# Side-chain swaps in a nanobody against an Acidianus AsnC family transcriptional regulator

Target, an AsnC family transcriptional regulator from Acidianus: MNLNESSGKPVSAIVLVNTDAGGEEEVYNRLREMKEVSQVFIVYGVYDVVAVVEASDMETLRNFISSSIRKIPKVRSTLTMIIMESKLQEKA

Starting nanobody, numbered sequentially along the chain: QVQLQESGGGLVQAGGSLRLSCAASGSNFIIILMGWYRQAPGKQREFVAISILGMPFYAGSVKGRFTISRDNAKNTVYLQMNSLEPEDTAVYYCNVLVRLKWYWGQGTQVTVSA

The two are predicted to dock like this:
């Protein structure tokens, strides 16, 4: 499976992250260095960090989340919302 | 191709309120992520708030004082800023994600006087 599966099926995900107490800055800094992460935010509320992740296909996206994000030190848990943007859906 | 039109900035006294608007045009897609950043002179641009499918997220520095909202039919995002402090003085930028590309507005100046 390659990063260029199809130019017509780009995918985005929002990954909501809880960190160990005081860990949000370290997690933020790790995430902002990753090419798959287009933006990352330290947020106030139930979650501590929010990342916008972009990939060329779903398989690449799932592997990145499971292998890279969840292995960052001080990440306690994640919740992923997968968002597939498509121009076709404006007709509905 | 996506064009962003920001408005609502201005001068206000500490404790006051302002409402920023940002209308996005030129997209045939529903815009999922719309948000606000700010940059004070000599500082790095910093996150303020984002709306993801109507779910709001905020920086800690604006908690309880700012409210982000959106009108999906108009692809327009708003920022209601209450209890403004001089530290909120900055150029505020609208930011949207459309088909994996980020678009930025030109910014609107907010100045909060003591």
């Amino acid at each position: 499976m390659n990063l260029n599966e199809s130019s017509g099926k780009p995918v985005s995900a929002i990954v909501l992250v809880n960190t160990d107490a005081g860990g949000e800055e370290e997690v933020y800094n790790r995430l902002r260095e990753m090419k798959e992460v287009s933006q990352v935010f330290i947020v106030y509320g139930v979650y501590d960090v929010v990342a916008v992740v972009e990939a060329s296909d779903m398989e690449t996206l799932r592997n990145f989340i499971s292998s890279s994000i969840r292995k960052i030190p001080k990440v306690r848990s994640t919740l992923t919302m997968i968002i597939m943007e498509s121009k076709l859906q404006e007709k509905a | 191709q996506v064009q962003l039109q920001e408005s609502g900035g201005g001068l206000v006294q500490a404790g006051g309120s302002l409402r920023l608007s940002c209308a996005a045009s030129g997209s045939n897609f529903i815009i999922i992520l719309m948000g606000w950043y700010r940059q004070a002179p000599g500082k790095q641009r910093e996150f303020v708030a984002i709306s993801i499918l109507g779910m709001p997220f905020y920086a800690g520095s604006v908690k309880g004082r700012f409210t982000i909202s959106r009108d999906n039919a108009k692809n327009t995002v708003y920022l209601q800023m209450n209890s403004l402090e001089p530290e909120d003085t900055a150029v505020y930028y609208c930011n949207v994600l459309v088909r994996l590309k980020w678009y930025w507005g030109q910014g609107t100046q907010v100045t909060v006087s003591a």

None of these binders was made or assayed, so all structures and binding effects are computed predictions.

## CDR loops and the target's strands

The first candidate, F to S at position 29 in CDR1, left predicted affinity about as it was and was not kept. F29 had rested against target S86 and K87, whereas serine made no lasting contact. The ring's contacts therefore appeared dispensable.

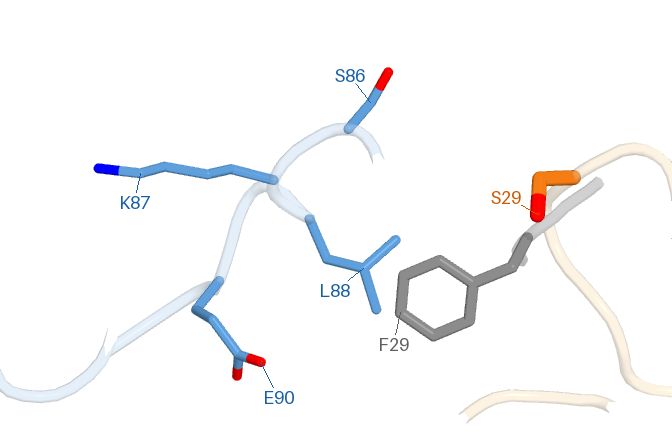
F to S at position 29 near target S86, K87 and L88, with the old side chain gray, the new one orange and target residues blue. These views use one predicted model apiece and draw its polar contacts as dashes; the text goes by what most predictions agree on, which may be fewer bonds.

N to Y at position 95 in CDR3 was predicted to favor complex formation and was carried forward. Asparagine had grazed target Q39, while tyrosine grazed F41, and binder R99 gained packing against target E85. An aromatic ring may suit the neighborhood of F41, although so light a contact explained little.

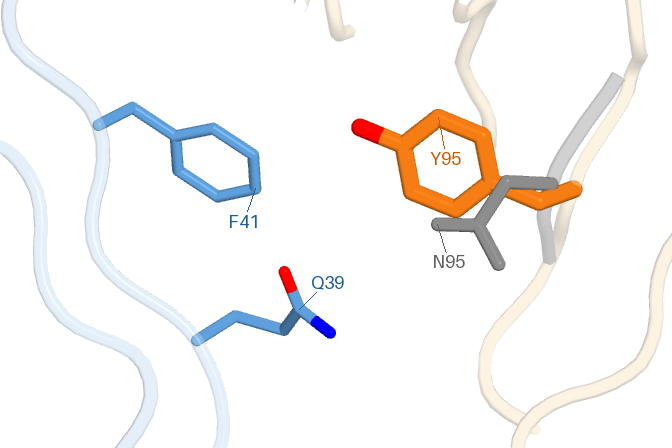
N to Y at position 95, with target Q39 and F41.

A candidate combining F to S at position 29 with L to P at position 53 in CDR2 outperformed the best design so far in predicted binding, and both swaps were kept. S29 only brushed target E85 and S86, and neither residue at 53 made steady contact. Elsewhere, binder L33 gained packing on target I14, and binder W102 on target S38. Proline may have settled CDR2 by restricting its backbone, but it was never tried alone.

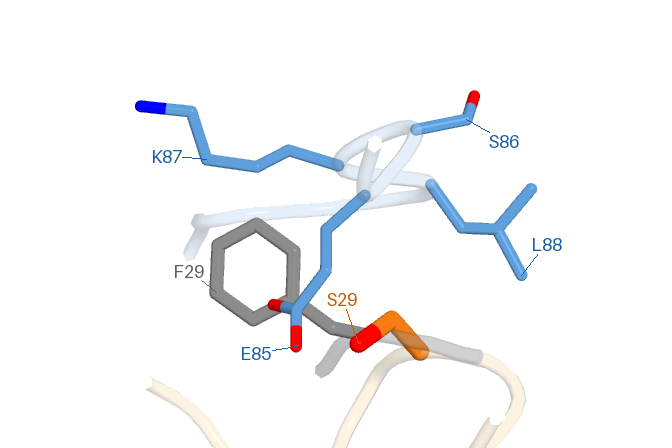
F to S at position 29, with target E85, S86, K87 and L88.

## CDR3 and neighboring CDR2 positions

L to I at position 97 greatly weakened the modelled interaction and was dropped. Leucine had lightly touched target S12, V52, E54 and I83. Isoleucine packed against V52 alone, and binder W102 lost its packing on target S38. Branching close to the backbone may fit this site poorly, though the contacts hardly explained so large an effect.

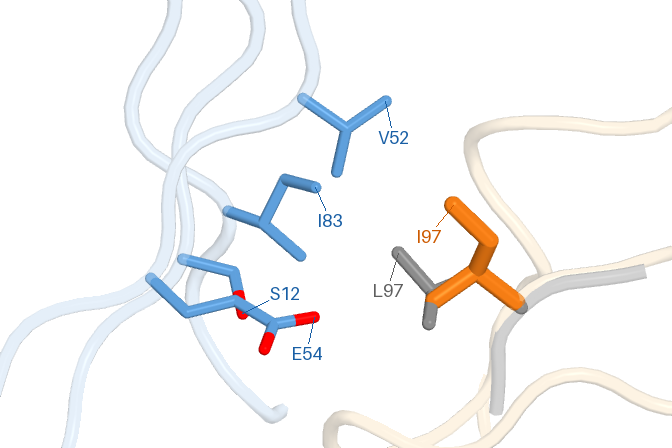
L to I at position 97, with target S12, V52, E54 and I83.

Applying R to K at position 99 yielded a binder predicted to be about equivalent to the best design so far, which was retained. Arginine had packed against target E85 and formed a salt bridge with it. Lysine kept the charge but only skimmed E85, and binder Y95 lost its packing on target F41. The salt bridge seemed to contribute little.

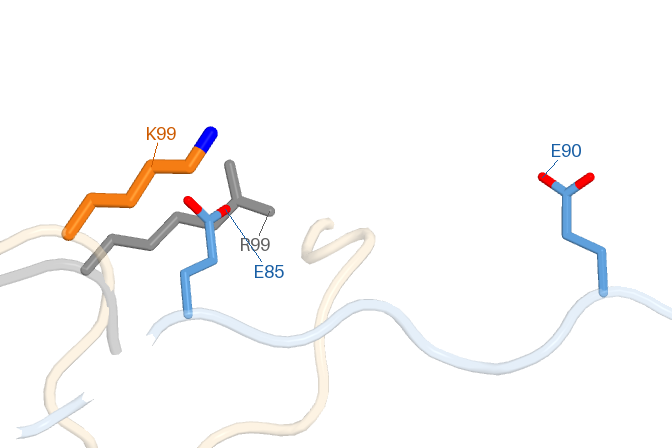
R to K at position 99, with target E85 and E90.

W to D at position 102 lowered predicted affinity and was discarded. Tryptophan had hydrogen-bonded to target S38 and lain against S38, Q39 and V52. Aspartate just reached Q39, and binder Y95 again lost its packing on target F41. A short, charged side chain probably could not replace the broad ring over these strand residues.

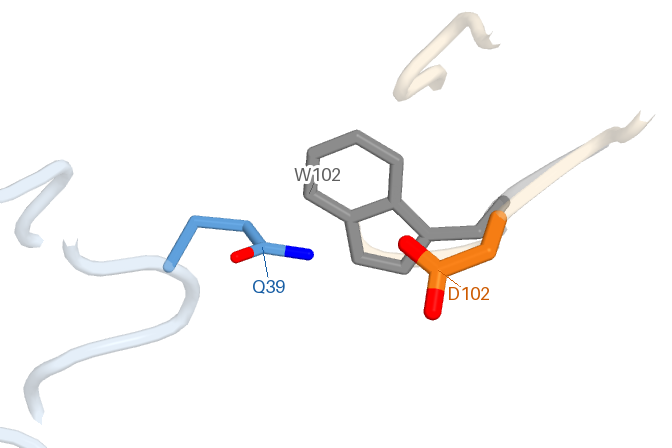
W to D at position 102 near target Q39, with the old binder laid onto the new pose.

Y to H at position 58 in CDR2, together with V to T at position 98, was expected to disfavor complex formation, and neither was kept. H58 preserved the backbone hydrogen bond to target Y44, and position 98 had no steady contact before or after. Binder I30 gained packing on target S86, but binder L33 lost target I14, and binder L100 lost target P10 and S12. The cost appeared indirect and could not be assigned to either swap.

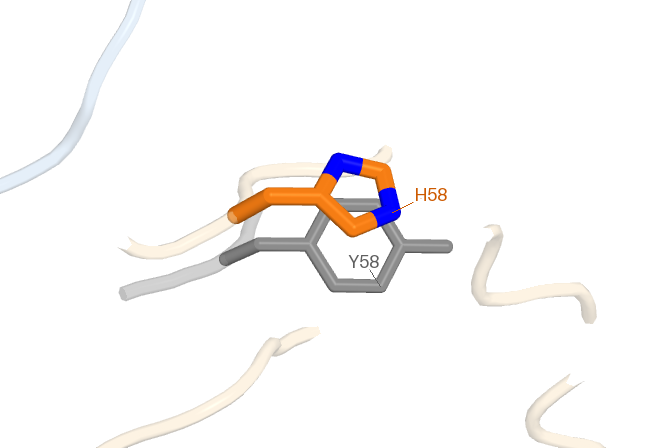
Y to H at position 58, with no target residue close enough to be drawn.

The candidate carrying R to S at position 99 roughly matched the best design so far in predicted binding and did not replace it. A backbone hydrogen bond to target E85 took the place of arginine's packing and salt bridge. Neither length nor positive charge seemed necessary here.

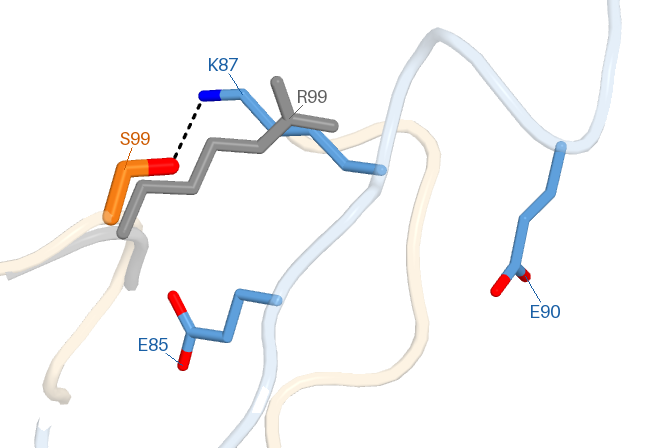
R to S at position 99, with target E85, K87 and E90.

M to L at position 55 in CDR2, paired with L to R at position 100, left the modelled interaction essentially alone, and the pair was not adopted. L55 retained methionine's nonpolar contact with target M81. R100 kept leucine's packing on target P10 and E54, lost S12 and added a salt bridge to E54. The new charge pair brought no net gain, although the swaps could have offset each other.

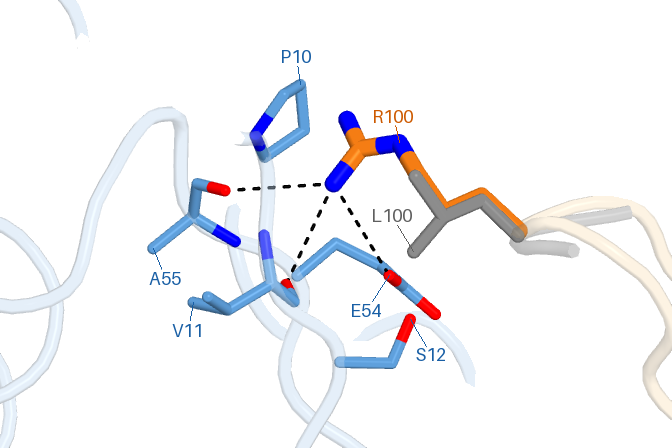
L to R at position 100, with target P10, V11, S12 and E54.

## CDR1, CDR2 and the hydrophobic face

I to Q at position 50 in CDR2 yielded a far looser predicted binder and was dropped. Isoleucine had packed against target F41, and with glutamine the complex could not be modelled reliably. Burying a polar amide against this aromatic surface was plausibly costly.

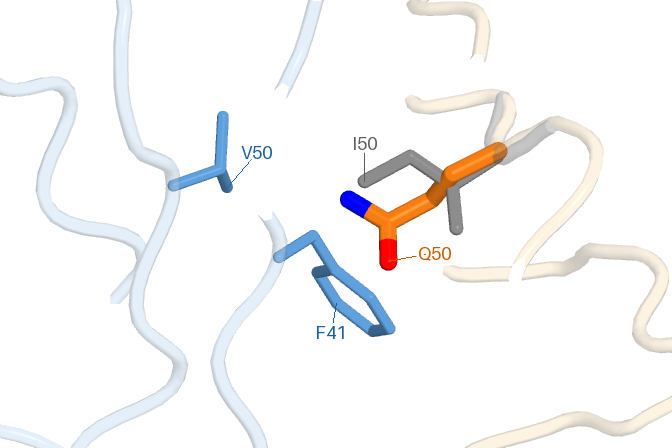
I to Q at position 50 near target F41 and V50, with the variant laid onto the earlier design's pose.

L to G at position 33 in CDR1, with Y to F at position 95, reduced predicted affinity, and both were discarded. Glycine gave up leucine's contact with target I14, while F95 still packed on target F41. The binder shifted, losing the hydrogen bond from its Y37 to target Q39 and the packing of its L100 on target P10 and S12. The missing leucine was a plausible cause, but the swaps were not separated.

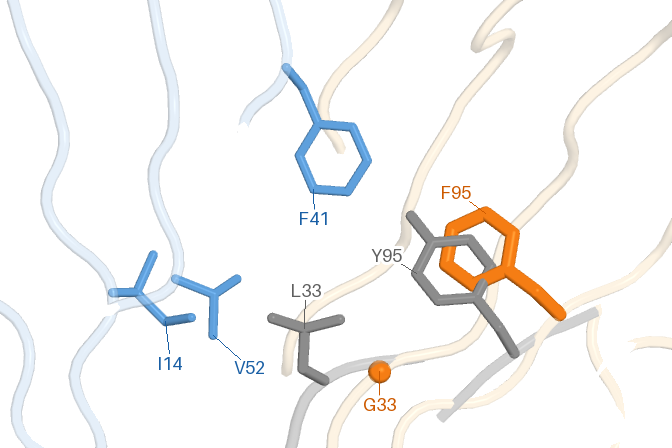
L to G at position 33 and Y to F at position 95, with target I14, F41 and V52.

N to S at position 28 and I to S at position 32, both in CDR1, were together predicted to disfavor complex formation and were not kept. Position 28 remained peripheral, grazing target K87 and L88 instead of L88 and Q89. S32 lost isoleucine's packing on target I83, and binder R99 lost its salt bridge to target E85. The lost nonpolar contact may have mattered most, though neither swap was isolated.

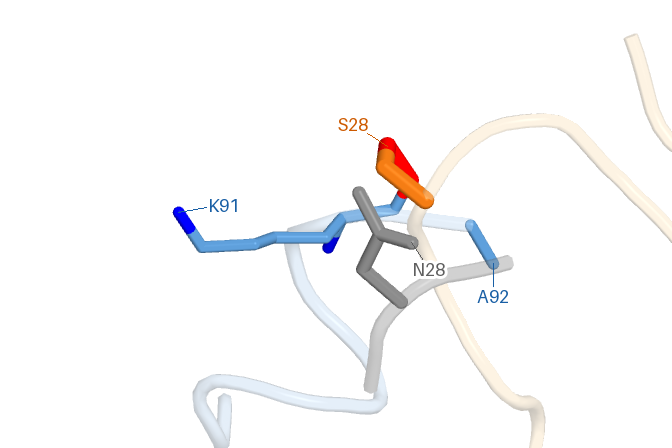
N to S at position 28 near target K91 and A92, with the old binder laid onto the new pose.

With I to L at position 32 alone, the candidate fell short of the best design so far in predicted binding and was set aside. Both side chains packed on target I83, so the contacts did not explain the difference. Isoleucine's shape may matter as well as its hydrophobicity.

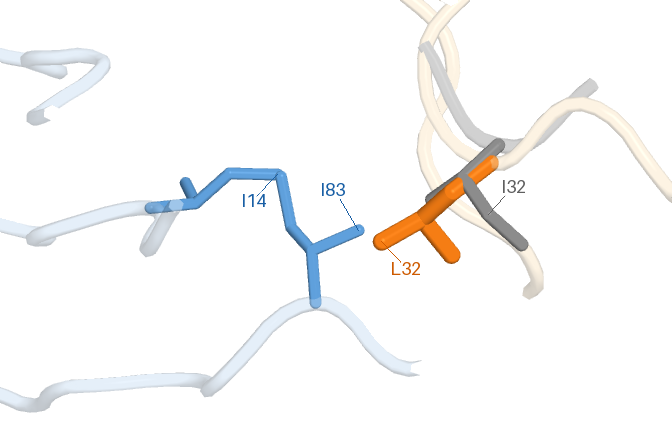
I to L at position 32, with target I14 and I83.

N to K at position 28, combined with A to L at position 59 in CDR2, sharply weakened the modelled interaction, and both were dropped. K28 formed a backbone hydrogen bond with target L88, where asparagine had made only glancing contact. L59 lost alanine's light contacts with target I42 and Y44. Leucine may have been too bulky there, but either swap could have been responsible.

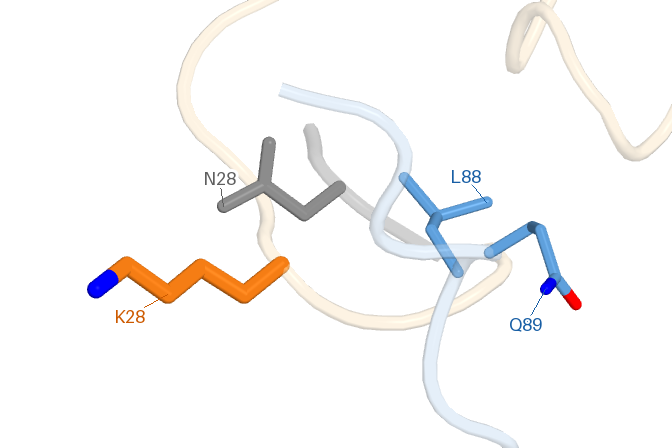
N to K at position 28, with target L88 and Q89.

Applying I to K at position 52 in CDR2 with Y to F at position 95 gave a much looser predicted binder, which was discarded. I52 had packed on target I14 and Y95 on target F41, but this candidate had no reliable binding arrangement. A charge against nonpolar I14 seemed the likelier cause, since F95 had kept its contact in an earlier candidate, but lysine was not tried alone.

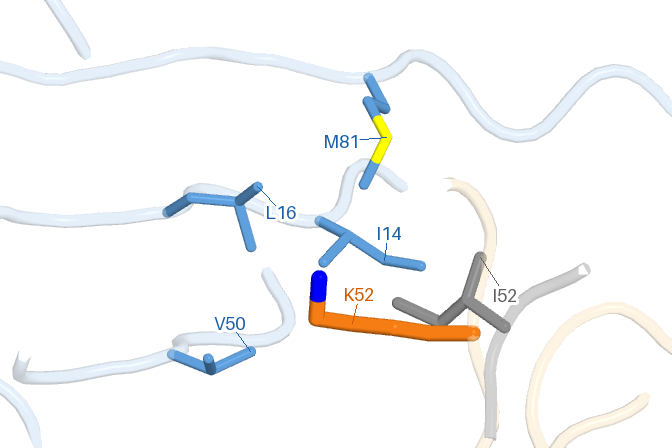
I to K at position 52 near target I14, L16, V50 and M81, with the variant laid onto the earlier design's pose.

## CDR3 beside target E85 and E54

R to L at position 99 made little difference to predicted affinity and was not adopted. Leucine only brushed target E85, giving up arginine's packing and salt bridge. As with lysine and serine, the result suggested a permissive position.

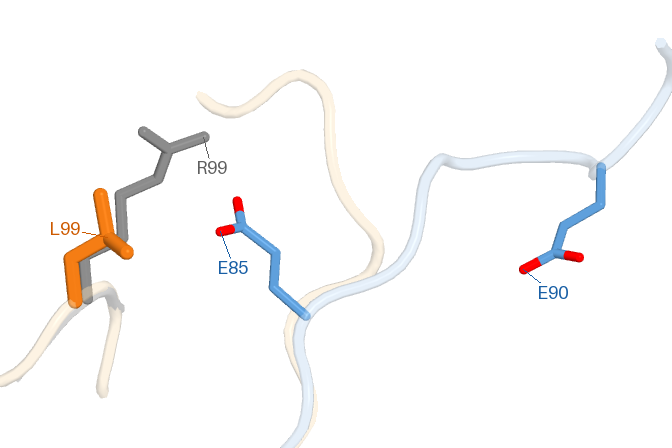
R to L at position 99, with target E85 and E90.

L to Y at position 97 was expected to favor complex formation and was carried forward. Tyrosine turned leucine's marginal contacts with target S12, V52, E54 and I83 into packing and added a hydrogen bond to E54. The ring probably filled space that leucine and isoleucine had left open. Binder W102 lost its packing on target S38, as it had with I97, so that loss alone was unlikely to explain the earlier decline.

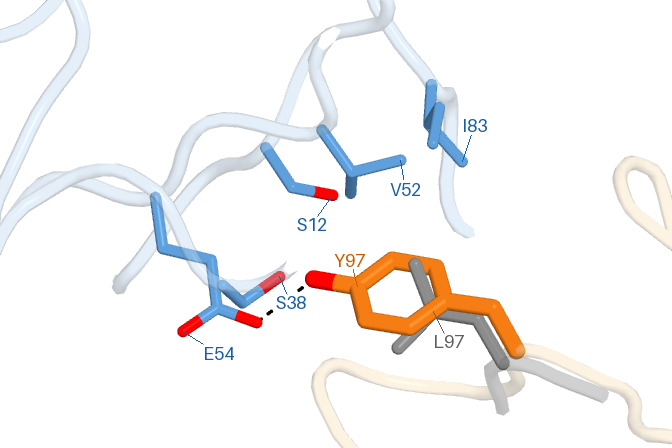
L to Y at position 97, with target S12, S38, V52, E54 and I83.

The candidate with L to F at position 100 was on a par with the best design so far in predicted binding and was not kept. Phenylalanine retained leucine's contacts with target P10, S12 and E54 and added V11. The extra coverage apparently offered no advantage.

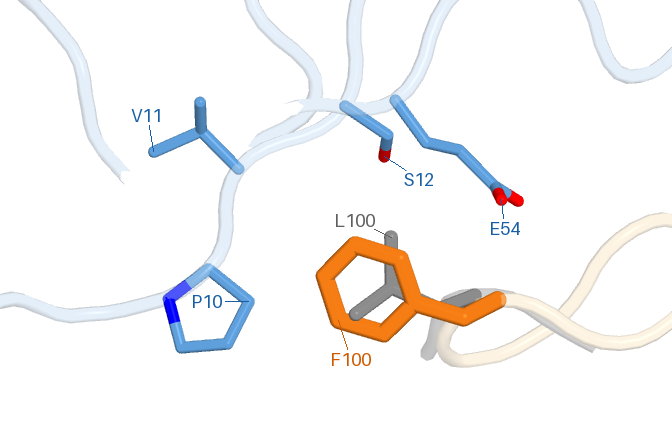
L to F at position 100, with target P10, V11, S12 and E54.

## The resulting interface

The best design overall carried F to S at position 29, L to P at position 53, N to Y at position 95 and L to Y at position 97. It was predicted to bind far better than the starting nanobody, with a confidently modelled interface.

Final nanobody: QVQLQESGGGLVQAGGSLRLSCAASGSNSIIILMGWYRQAPGKQREFVAISIPGMPFYAGSVKGRFTISRDNAKNTVYLQMNSLEPEDTAVYYCYVYVRLKWYWGQGTQVTVSA

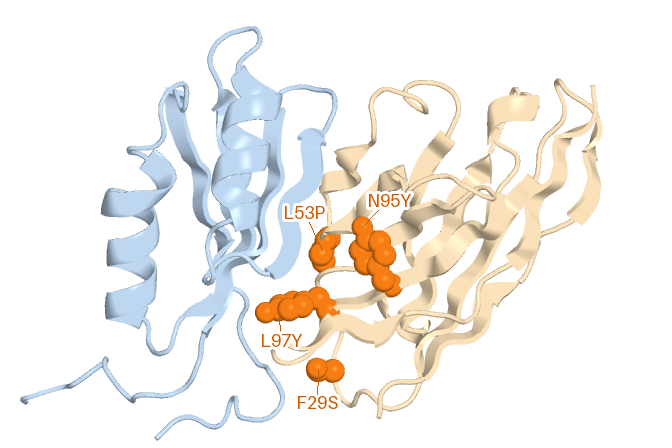
The whole final complex, with the target pale blue, the binder pale orange and side chains that differ from the start as orange spheres.

The predictions favored nonpolar coverage of the target's strands, with binder I50 on target F41 and V50, and binder L33 and I52 on target I14. Binder F47, M55 and F57 extended this coverage to target L16, V43 and M81, and the backbone of binder Y58 hydrogen-bonded to target Y44, although none of these positions was varied alone. Isoleucine was preferred at binder position 32, against target I83.

In CDR3, the predictions favored large aromatic side chains: Y95 against target F41, W102 over target Q39 and V52, and Y97 among target S12, V52, E54 and I83, where it also supplied a hydrogen bond. Binder positions 29, 99 and 100 tolerated change, and salt bridges to target E85 or E54 showed no clear benefit.

The predictions argued against glutamine at binder position 50, isoleucine at 97, aspartate at 102 and leucine at 32. Less certainly, because these swaps came in pairs, they also argued against lysine at 52, very small side chains at 32 or 33, and added bulk at 59.